The target is a bacterial hemoglobin from Hyphomicrobiales.

Target sequence: MTPEEIRLVQDSFREIQPSVGVVANVFYAHLFSMTPALRPLFPHDMSGQKIKLMKMIEAAVDNLHHFDLMRPTIRSLGARHVGYGVRDEHYDLVGAALLHTVAAALGDGWTTDIEDAWLEVYGRVAGEMKDAAAATA

Starting minibinder: QEDAEVYRDPELFERSLFRLLRELREEGLLDPEIILLVVFRLFGRLLDYQDQDKAEAILNAFLDKASEYIPPEVAEEIRRIVAEYLAAQ

This is the structural model for those sequences.
Amino acid sequence: MTPEEIRLVQDSFREIQPSVGVVANVFYAHLFSMTPALRPLFPHDMSGQKIKLMKMIEAAVDNLHHFDLMRPTIRSLGARHVGYGVRDEHYDLVGAALLHTVAAALGDGWTTDIEDAWLEVYGRVAGEMKDAAAATA
Amino acid sequence: QEDAEVYRDPELFERSLFRLLRELREEGLLDPEIILLVVFRLFGRLLDYQDQDKAEAILNAFLDKASEYIPPEVAEEIRRIVAEYLAAQ
């Protein structure tokens, strides 16, 4: 990740932070619309999952310049999600839902540079999670 | 206020962490994953405002007081991850 990519993600996320409850709602609505088969992996009451999602995104985004601090936690989460039935292809769907959500929240502020930066950051986080999941196999 | 004062004043930093953990506990969401995420989010910001030795001392002082919210095994994991991260810097 480059300093410019980090800045683009952190600045755009700061813009959407006042709406984090709405952001979490949009994310899960879009995810389950794209892939109804994922719904059974999640609890019936989604209120806690929405809060956990936003805490994960906030922590990851705020620490992009300290990524190695987060890496053990990210890898532990990846390994744990194997037990929940999460597979590698699910991370692609989650990434698509995340980008859709950020784009919707930014509206006219969504640019190709911001999109590319979010893809790079998500790719690195998902890559660590998938790598840790494979290592426990 | 997502403000720099929280990260320049150790007492404000501790109060912010305790408030966040207390709020999560009240919602039934205080589990080890969330504890790690919340602590590391604020610690990463602390590193932007304090030198590394002072930031580690502030975090360890907080962890010494946090047994009501942070199980001992989670606190030890936090200390280990932080020490390893700072040693590699």
């Amino acid at each position: 990740m480059t300093p410019e990519e980090i800045r683009l993600v952190q600045d755009s996320f700061r813009e959407i932070q006042p709406s984090v409850g709405v952001v979490a709602n949009v994310f899960y609505a879009h995810l389950f619309s794209m892939t109804p088969a994922l719904r059974p992996l999640f609890p019936h009451d989604m209120s806690g999952q929405k809060i956990k999602l936003m805490k994960m995104i906030e922590a990851a985004v705020d620490n992009l310049h300290h990524f190695d601090l987060m890496r053990p936690t990210i890898r532990s989460l990846g390994a744990r999600h194997v037990g929940y039935g999460v597979r590698d292809e699910h991370y692609d769907l989650v990434g698509a839902a995340l980008l859709h959500t950020v784009a919707a929240a930014l509206g006219d502020g969504w640019t190709t540079d911001i999109e590319d930066a979010w893809l790079e950051v998500y790719g690195r986080v998902a890559g660590e999670m998938k790598d840790a999941a494979a290592a426990t196999a | 206020q997502e403000d720099a004062e929280v990260y320049r004043d150790p007492e404000l930093f501790e109060r912010s962490l305790f408030r966040l953990l207390r709020e999560l506990r009240e919602e039934g969401l205080l589990d080890p994953e969330i504890i790690l995420l919340v602590v590391f989010r604020l610690f990463g910001r602390l590193l932007d405002y304090q030198d590394q030795d002072k930031a580690e001392a502030i975090l360890n002082a907080f962890l010494d007081k946090a047994s009501e919210y942070i199980p001992p095994e989670v606190a030890e994991e936090i200390r280990r991850i932080v020490a390893e991260y700072l040693a590699a810097q």

Every structure and binding outcome here is predicted by computation, not measured.

The first mutant changes D to S at binder position 48, where the aspartate on helix 3 hydrogen-bonds to the target's H65 and H66 and rests against H65. The predicted effect on affinity is detrimental. Serine keeps no steady contact with the target, probably because it is too short to reach these loop histidines. The starting design remains the current lead.

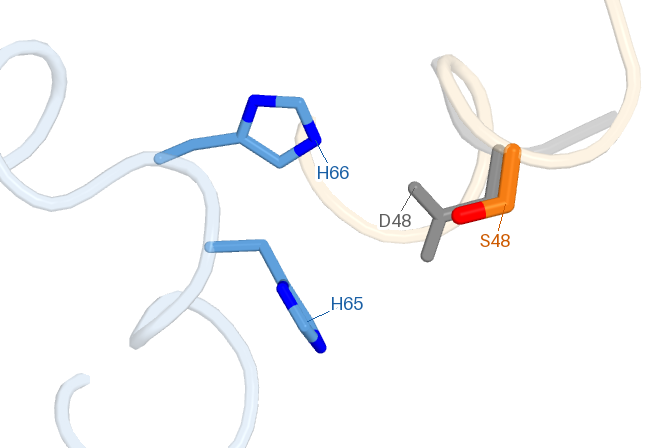
D to S at position 48, with the old side chain in gray, the new one in orange and the target's H65 and H66 in blue. Only one of the repeated predictions is pictured each time, with dashes for its possible hydrogen bonds; the discussion ignores those that don't recur across predictions.

Next comes L to E at position 24, a helix 2 leucine that grazes the target's I51 and K55. In predicted affinity, this mutant comes out behind the current lead. The glutamate forms a salt bridge with K55, but binder L37 loses touch with target A59. The new charge pair may not repay the cost of drawing glutamate out of water.

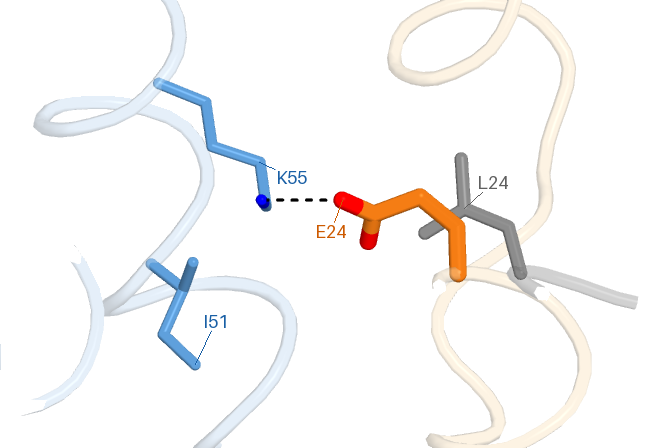
L to E at position 24, with target I51 and K55.

The next mutant combines G to I at position 44 with I to V at position 58. The glycine's backbone hydrogen-bonds to target H66, while binder I58 has no steady target contact. The binder is predicted to bind far more weakly. I44 lies against H66 without the hydrogen bond, V58 stays off the interface, and the whole binder shifts. Crowding at position 44 is a plausible cause, though neither substitution is tested alone.

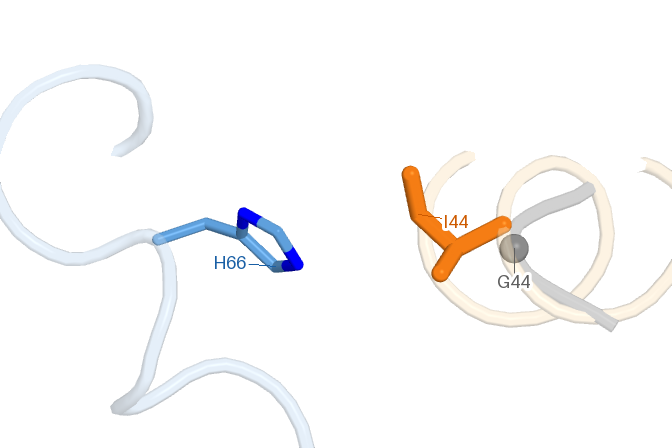
G to I at position 44 beside target H66, with the old binder laid onto the new pose.

Back at the aspartate facing target H65 and H66, the substitution is D to N at position 48. There is reason to expect weaker binding. Asparagine keeps the hydrogen bond to H66 but lets go of H65. Since it is about the size of aspartate, the carboxylate itself seems to matter, beyond simple reach.

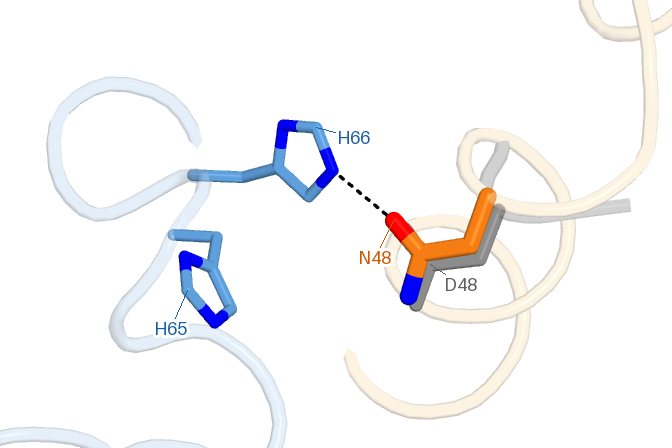
D to N at position 48, with target H65 and H66.

On helix 5, I to Q at position 81 comes with Y to L at position 85. The isoleucine touches target P72, while the tyrosine hydrogen-bonds to target H66 and lies against H66, D68 and L69. The computed effect is strongly detrimental. The binder can no longer be placed reliably, so its new contacts are unknown. Helix 5 may be an important anchor, but the substitutions cannot be judged separately.

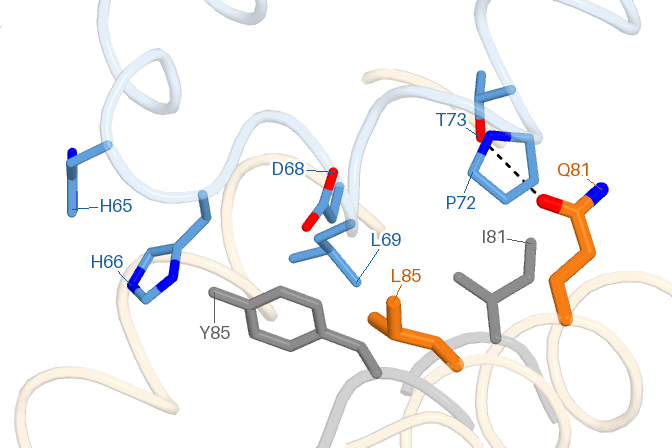
Y to L at position 85 and I to Q at position 81, with target residues including H66, D68, L69 and P72.

On helix 3, L to H at position 36 is paired with L to F at position 37. L36 touches target T73, and L37 touches target M56 and A59. Predicted affinity comes out ahead, and this mutant becomes the current lead. H36 adds a hydrogen bond to T73, while F37 keeps the leucine's partners and also reaches target M70 and T73. The ring probably fills this largely nonpolar patch better, although the gain belongs to the pair.

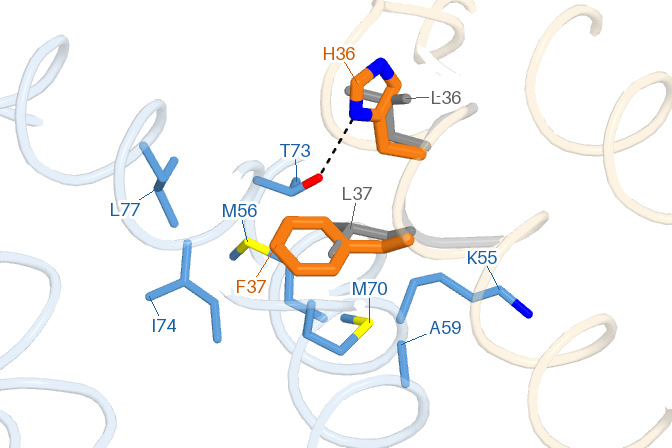
L to F at position 37 and L to H at position 36, with target residues including M56, A59, M70 and T73.

V to I at position 74 alters a helix 5 residue with no steady target contact. The binder is expected to bind about as strongly as before. Isoleucine also stays clear of the target, which likely explains the result, and the current lead keeps its valine.

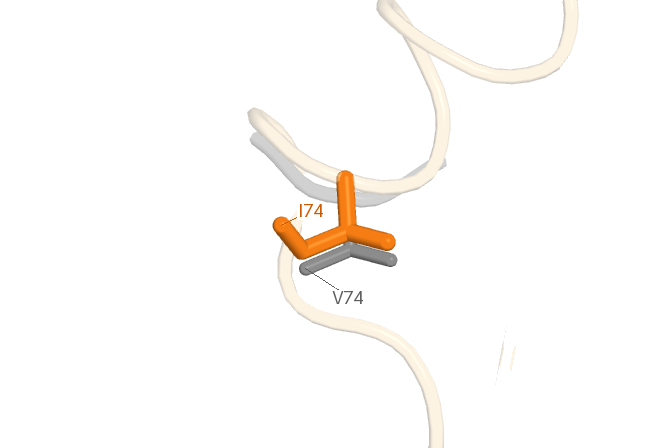
V to I at position 74, with no target residue close enough to draw.

The next mutant has R to K at position 41 and Y to V at position 85. The arginine touches target A59 and forms salt bridges with target E58 and D62, and the tyrosine meets target H66, D68 and L69. There is reason to expect much weaker binding. Lysine preserves the arginine's contacts, whereas valine keeps D68 and L69 but loses H66. That points toward the missing tyrosine, without clearing the lysine.

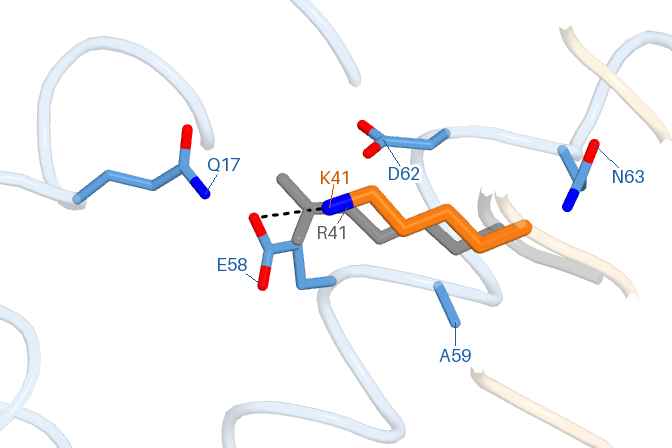
R to K at position 41, with target residues including E58, A59 and D62.

F to A at position 37 is combined with F to I at position 40. F37 sits against target M56, A59, M70 and T73, while F40 touches target L69 and M70 and has a backbone hydrogen bond with N63. The predicted effect is detrimental. I40 retains those interactions, but A37 reaches only M56. Lost packing at position 37 is a likely contributor, though it is not isolated here.

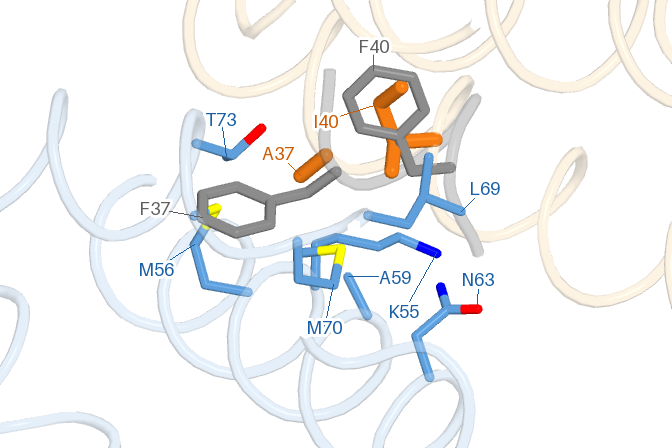
F to A at position 37 and F to I at position 40, with target residues including M56, A59, L69 and M70.

L to M at position 29 changes a loop residue resting on the target's G48, I51 and K52. In modelled affinity, the mutant falls behind the current lead. Methionine keeps G48 and I51 but loses K52, suggesting that branched leucine fits this surface better than a more flexible chain.

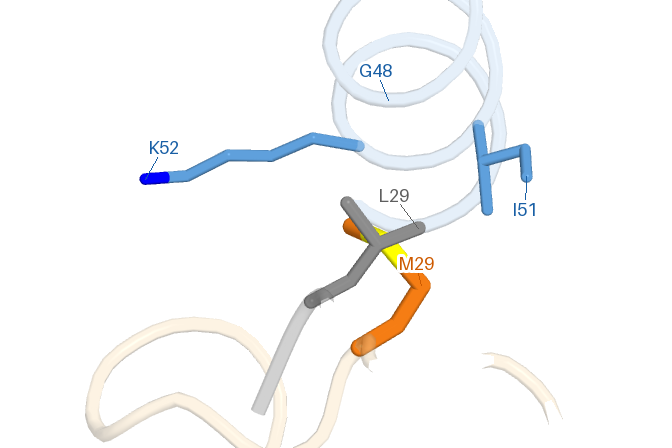
L to M at position 29, with target G48, I51 and K52.

E to K at position 27 reverses the charge of a helix 2 residue that only brushes target I51. The binder is predicted to hold on about as well as before, and the substitution is not kept. Lysine makes the same glancing contact, so charge probably matters little at this spot on the rim.

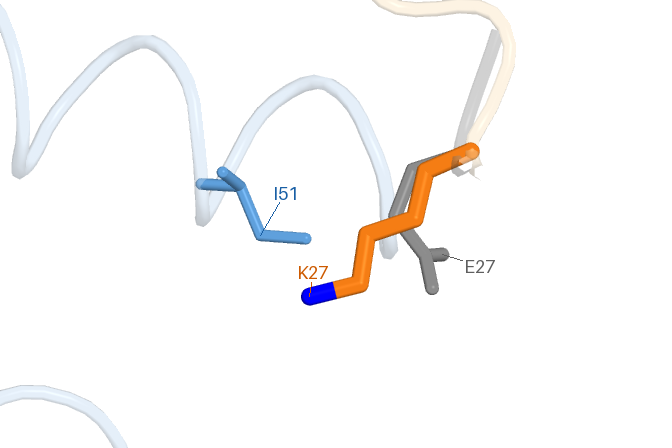
E to K at position 27, with target I51.

I to E at position 81 replaces the isoleucine lying against target P72. This is expected to weaken binding. Glutamate scarcely reaches the proline, and binder H36 loses its hydrogen bond to target T73. A proline ring offers a nonpolar surface, which presumably suits isoleucine better than a charged group.

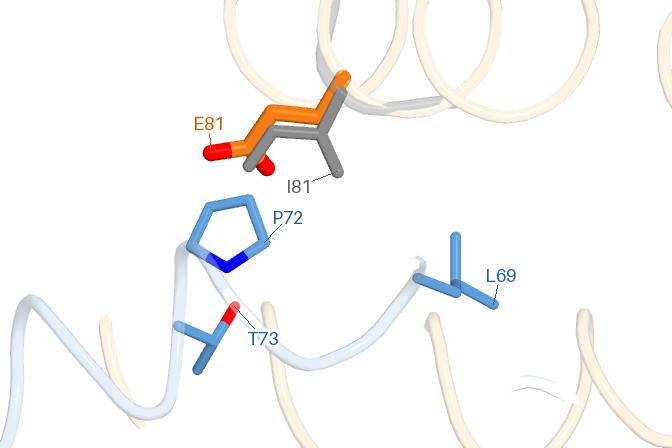
I to E at position 81, with target L69, P72 and T73.

H to Q at position 36 comes with K to R at position 54. The histidine touches and hydrogen-bonds to target T73, while the lysine on helix 4 has no lasting target contact. Essentially no effect on affinity is expected, and the current lead stands. Glutamine reproduces the interactions with T73, and R54 stays off the interface. Position 36 appears to accept either polar side chain.

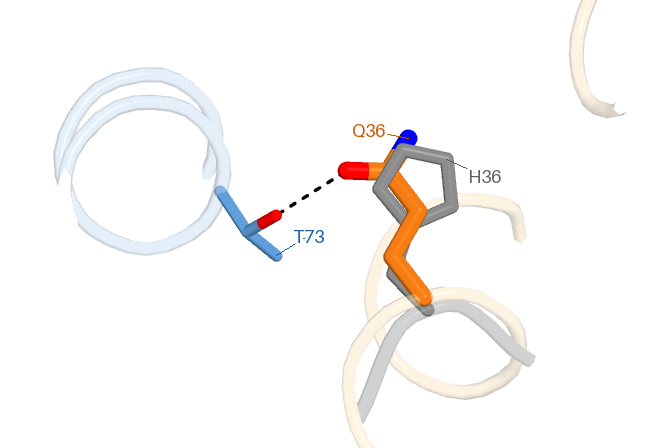
H to Q at position 36, with target T73.

L to K at position 24 revisits the leucine that, in the current lead, skims target I51. Predicted affinity comes out behind. The lysine sits near the target's K55, and nearby contacts rearrange, with binder L29 leaving target G48 and binder I34 leaving target K52. Repulsion may contribute, but glutamate also fares worse here, so a preference for an uncharged, nonpolar residue better fits both results.

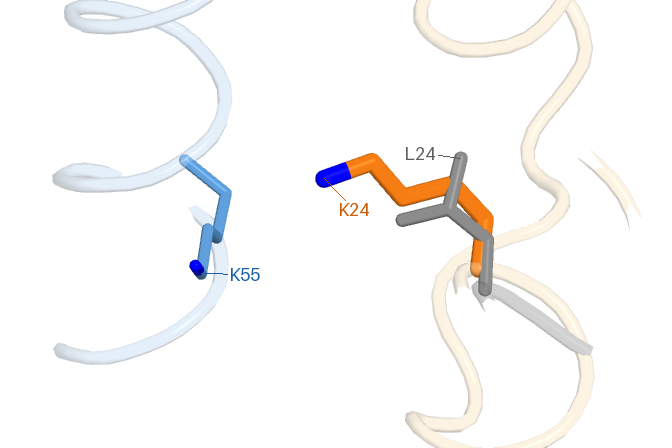
L to K at position 24 beside target K55, with the old binder laid onto the new pose.

F to W at position 37 enlarges the ring that contacts target M56, A59, M70 and T73. The binder is computed to bind about as strongly as before, so phenylalanine stays. Tryptophan keeps those partners and adds target I74, while binder H36 loses its hydrogen bond to T73. The patch seems to have room for a larger ring without rewarding it.

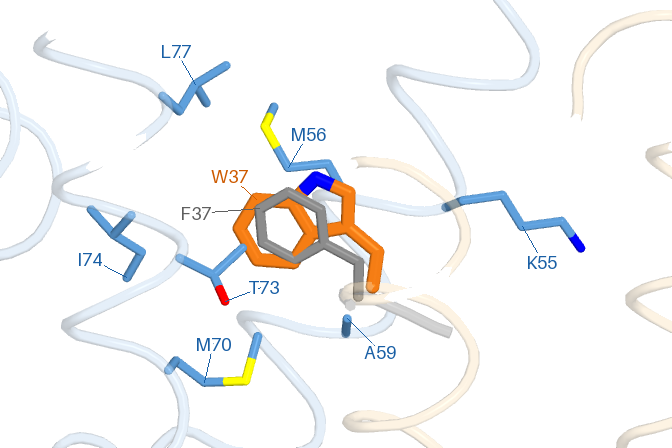
F to W at position 37, with target residues including M56, A59, M70, T73 and I74.

F to L at position 40 replaces the residue that rests on target L69 and M70 and shares a backbone hydrogen bond with N63. There is reason to expect stronger binding, and this mutant becomes the current lead. Leucine keeps the same partners. Elsewhere, binder D48 regains packing against target H65, binder H36 loses its hydrogen bond to target T73, and binder E2 approaches the like-charged target D62. These contacts do not clearly explain the gain, though leucine may simply fit more comfortably.

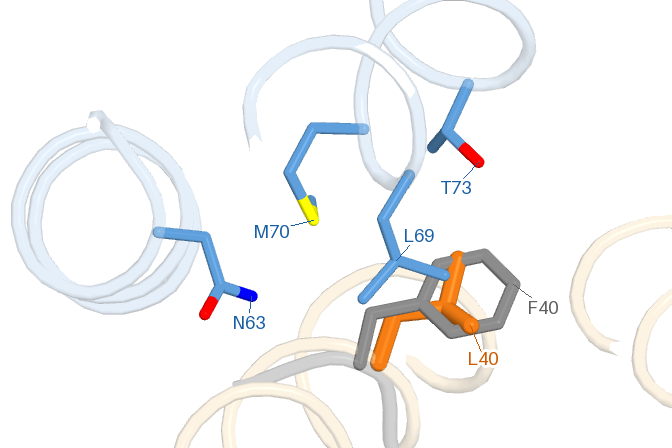
F to L at position 40, with target N63, L69, M70 and T73.

The best design overall carries L to H at position 36, L to F at position 37 and F to L at position 40. It is predicted to bind far better than the start, with a confidently modelled interface.

Final sequence: QEDAEVYRDPELFERSLFRLLRELREEGLLDPEIIHFVVLRLFGRLLDYQDQDKAEAILNAFLDKASEYIPPEVAEEIRRIVAEYLAAQ

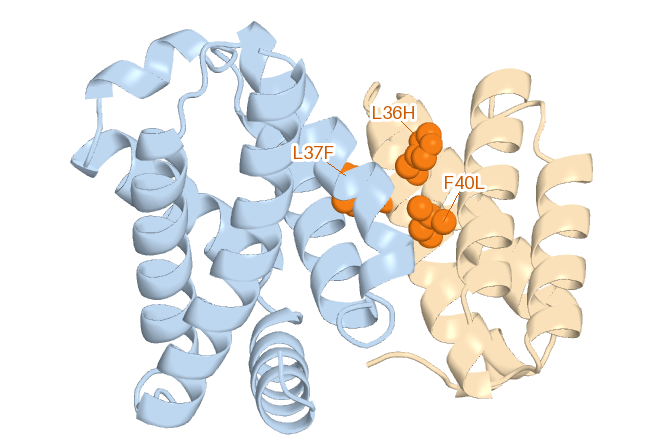
The final complex, with the target in pale blue, the binder in pale orange and the side chains that differ from the start as orange spheres.

Against this target, the predictions favor an interface carried by binder helix 3 with a nonpolar center. That means an aromatic ring at position 37, against target M56, A59, M70 and T73, and leucine over phenylalanine at position 40, against target L69 and M70. Around this center, the favored design has histidine at position 36, where glutamine also appears to serve, and arginine at 41, facing target E58 and D62. The target's H65 and H66 loop is best met by aspartate at 48 and, judging from paired substitutions, glycine at 44 and tyrosine at 85.

At the edges, the predictions prefer branched nonpolar residues: leucine at binder positions 24 and 29, and isoleucine at 81. They argue against either charge at 24, a negative charge at 81, methionine at 29 and losing the carboxylate at 48. With less certainty, they also discourage adding bulk at 44 or trimming the side chains at 37 and 85.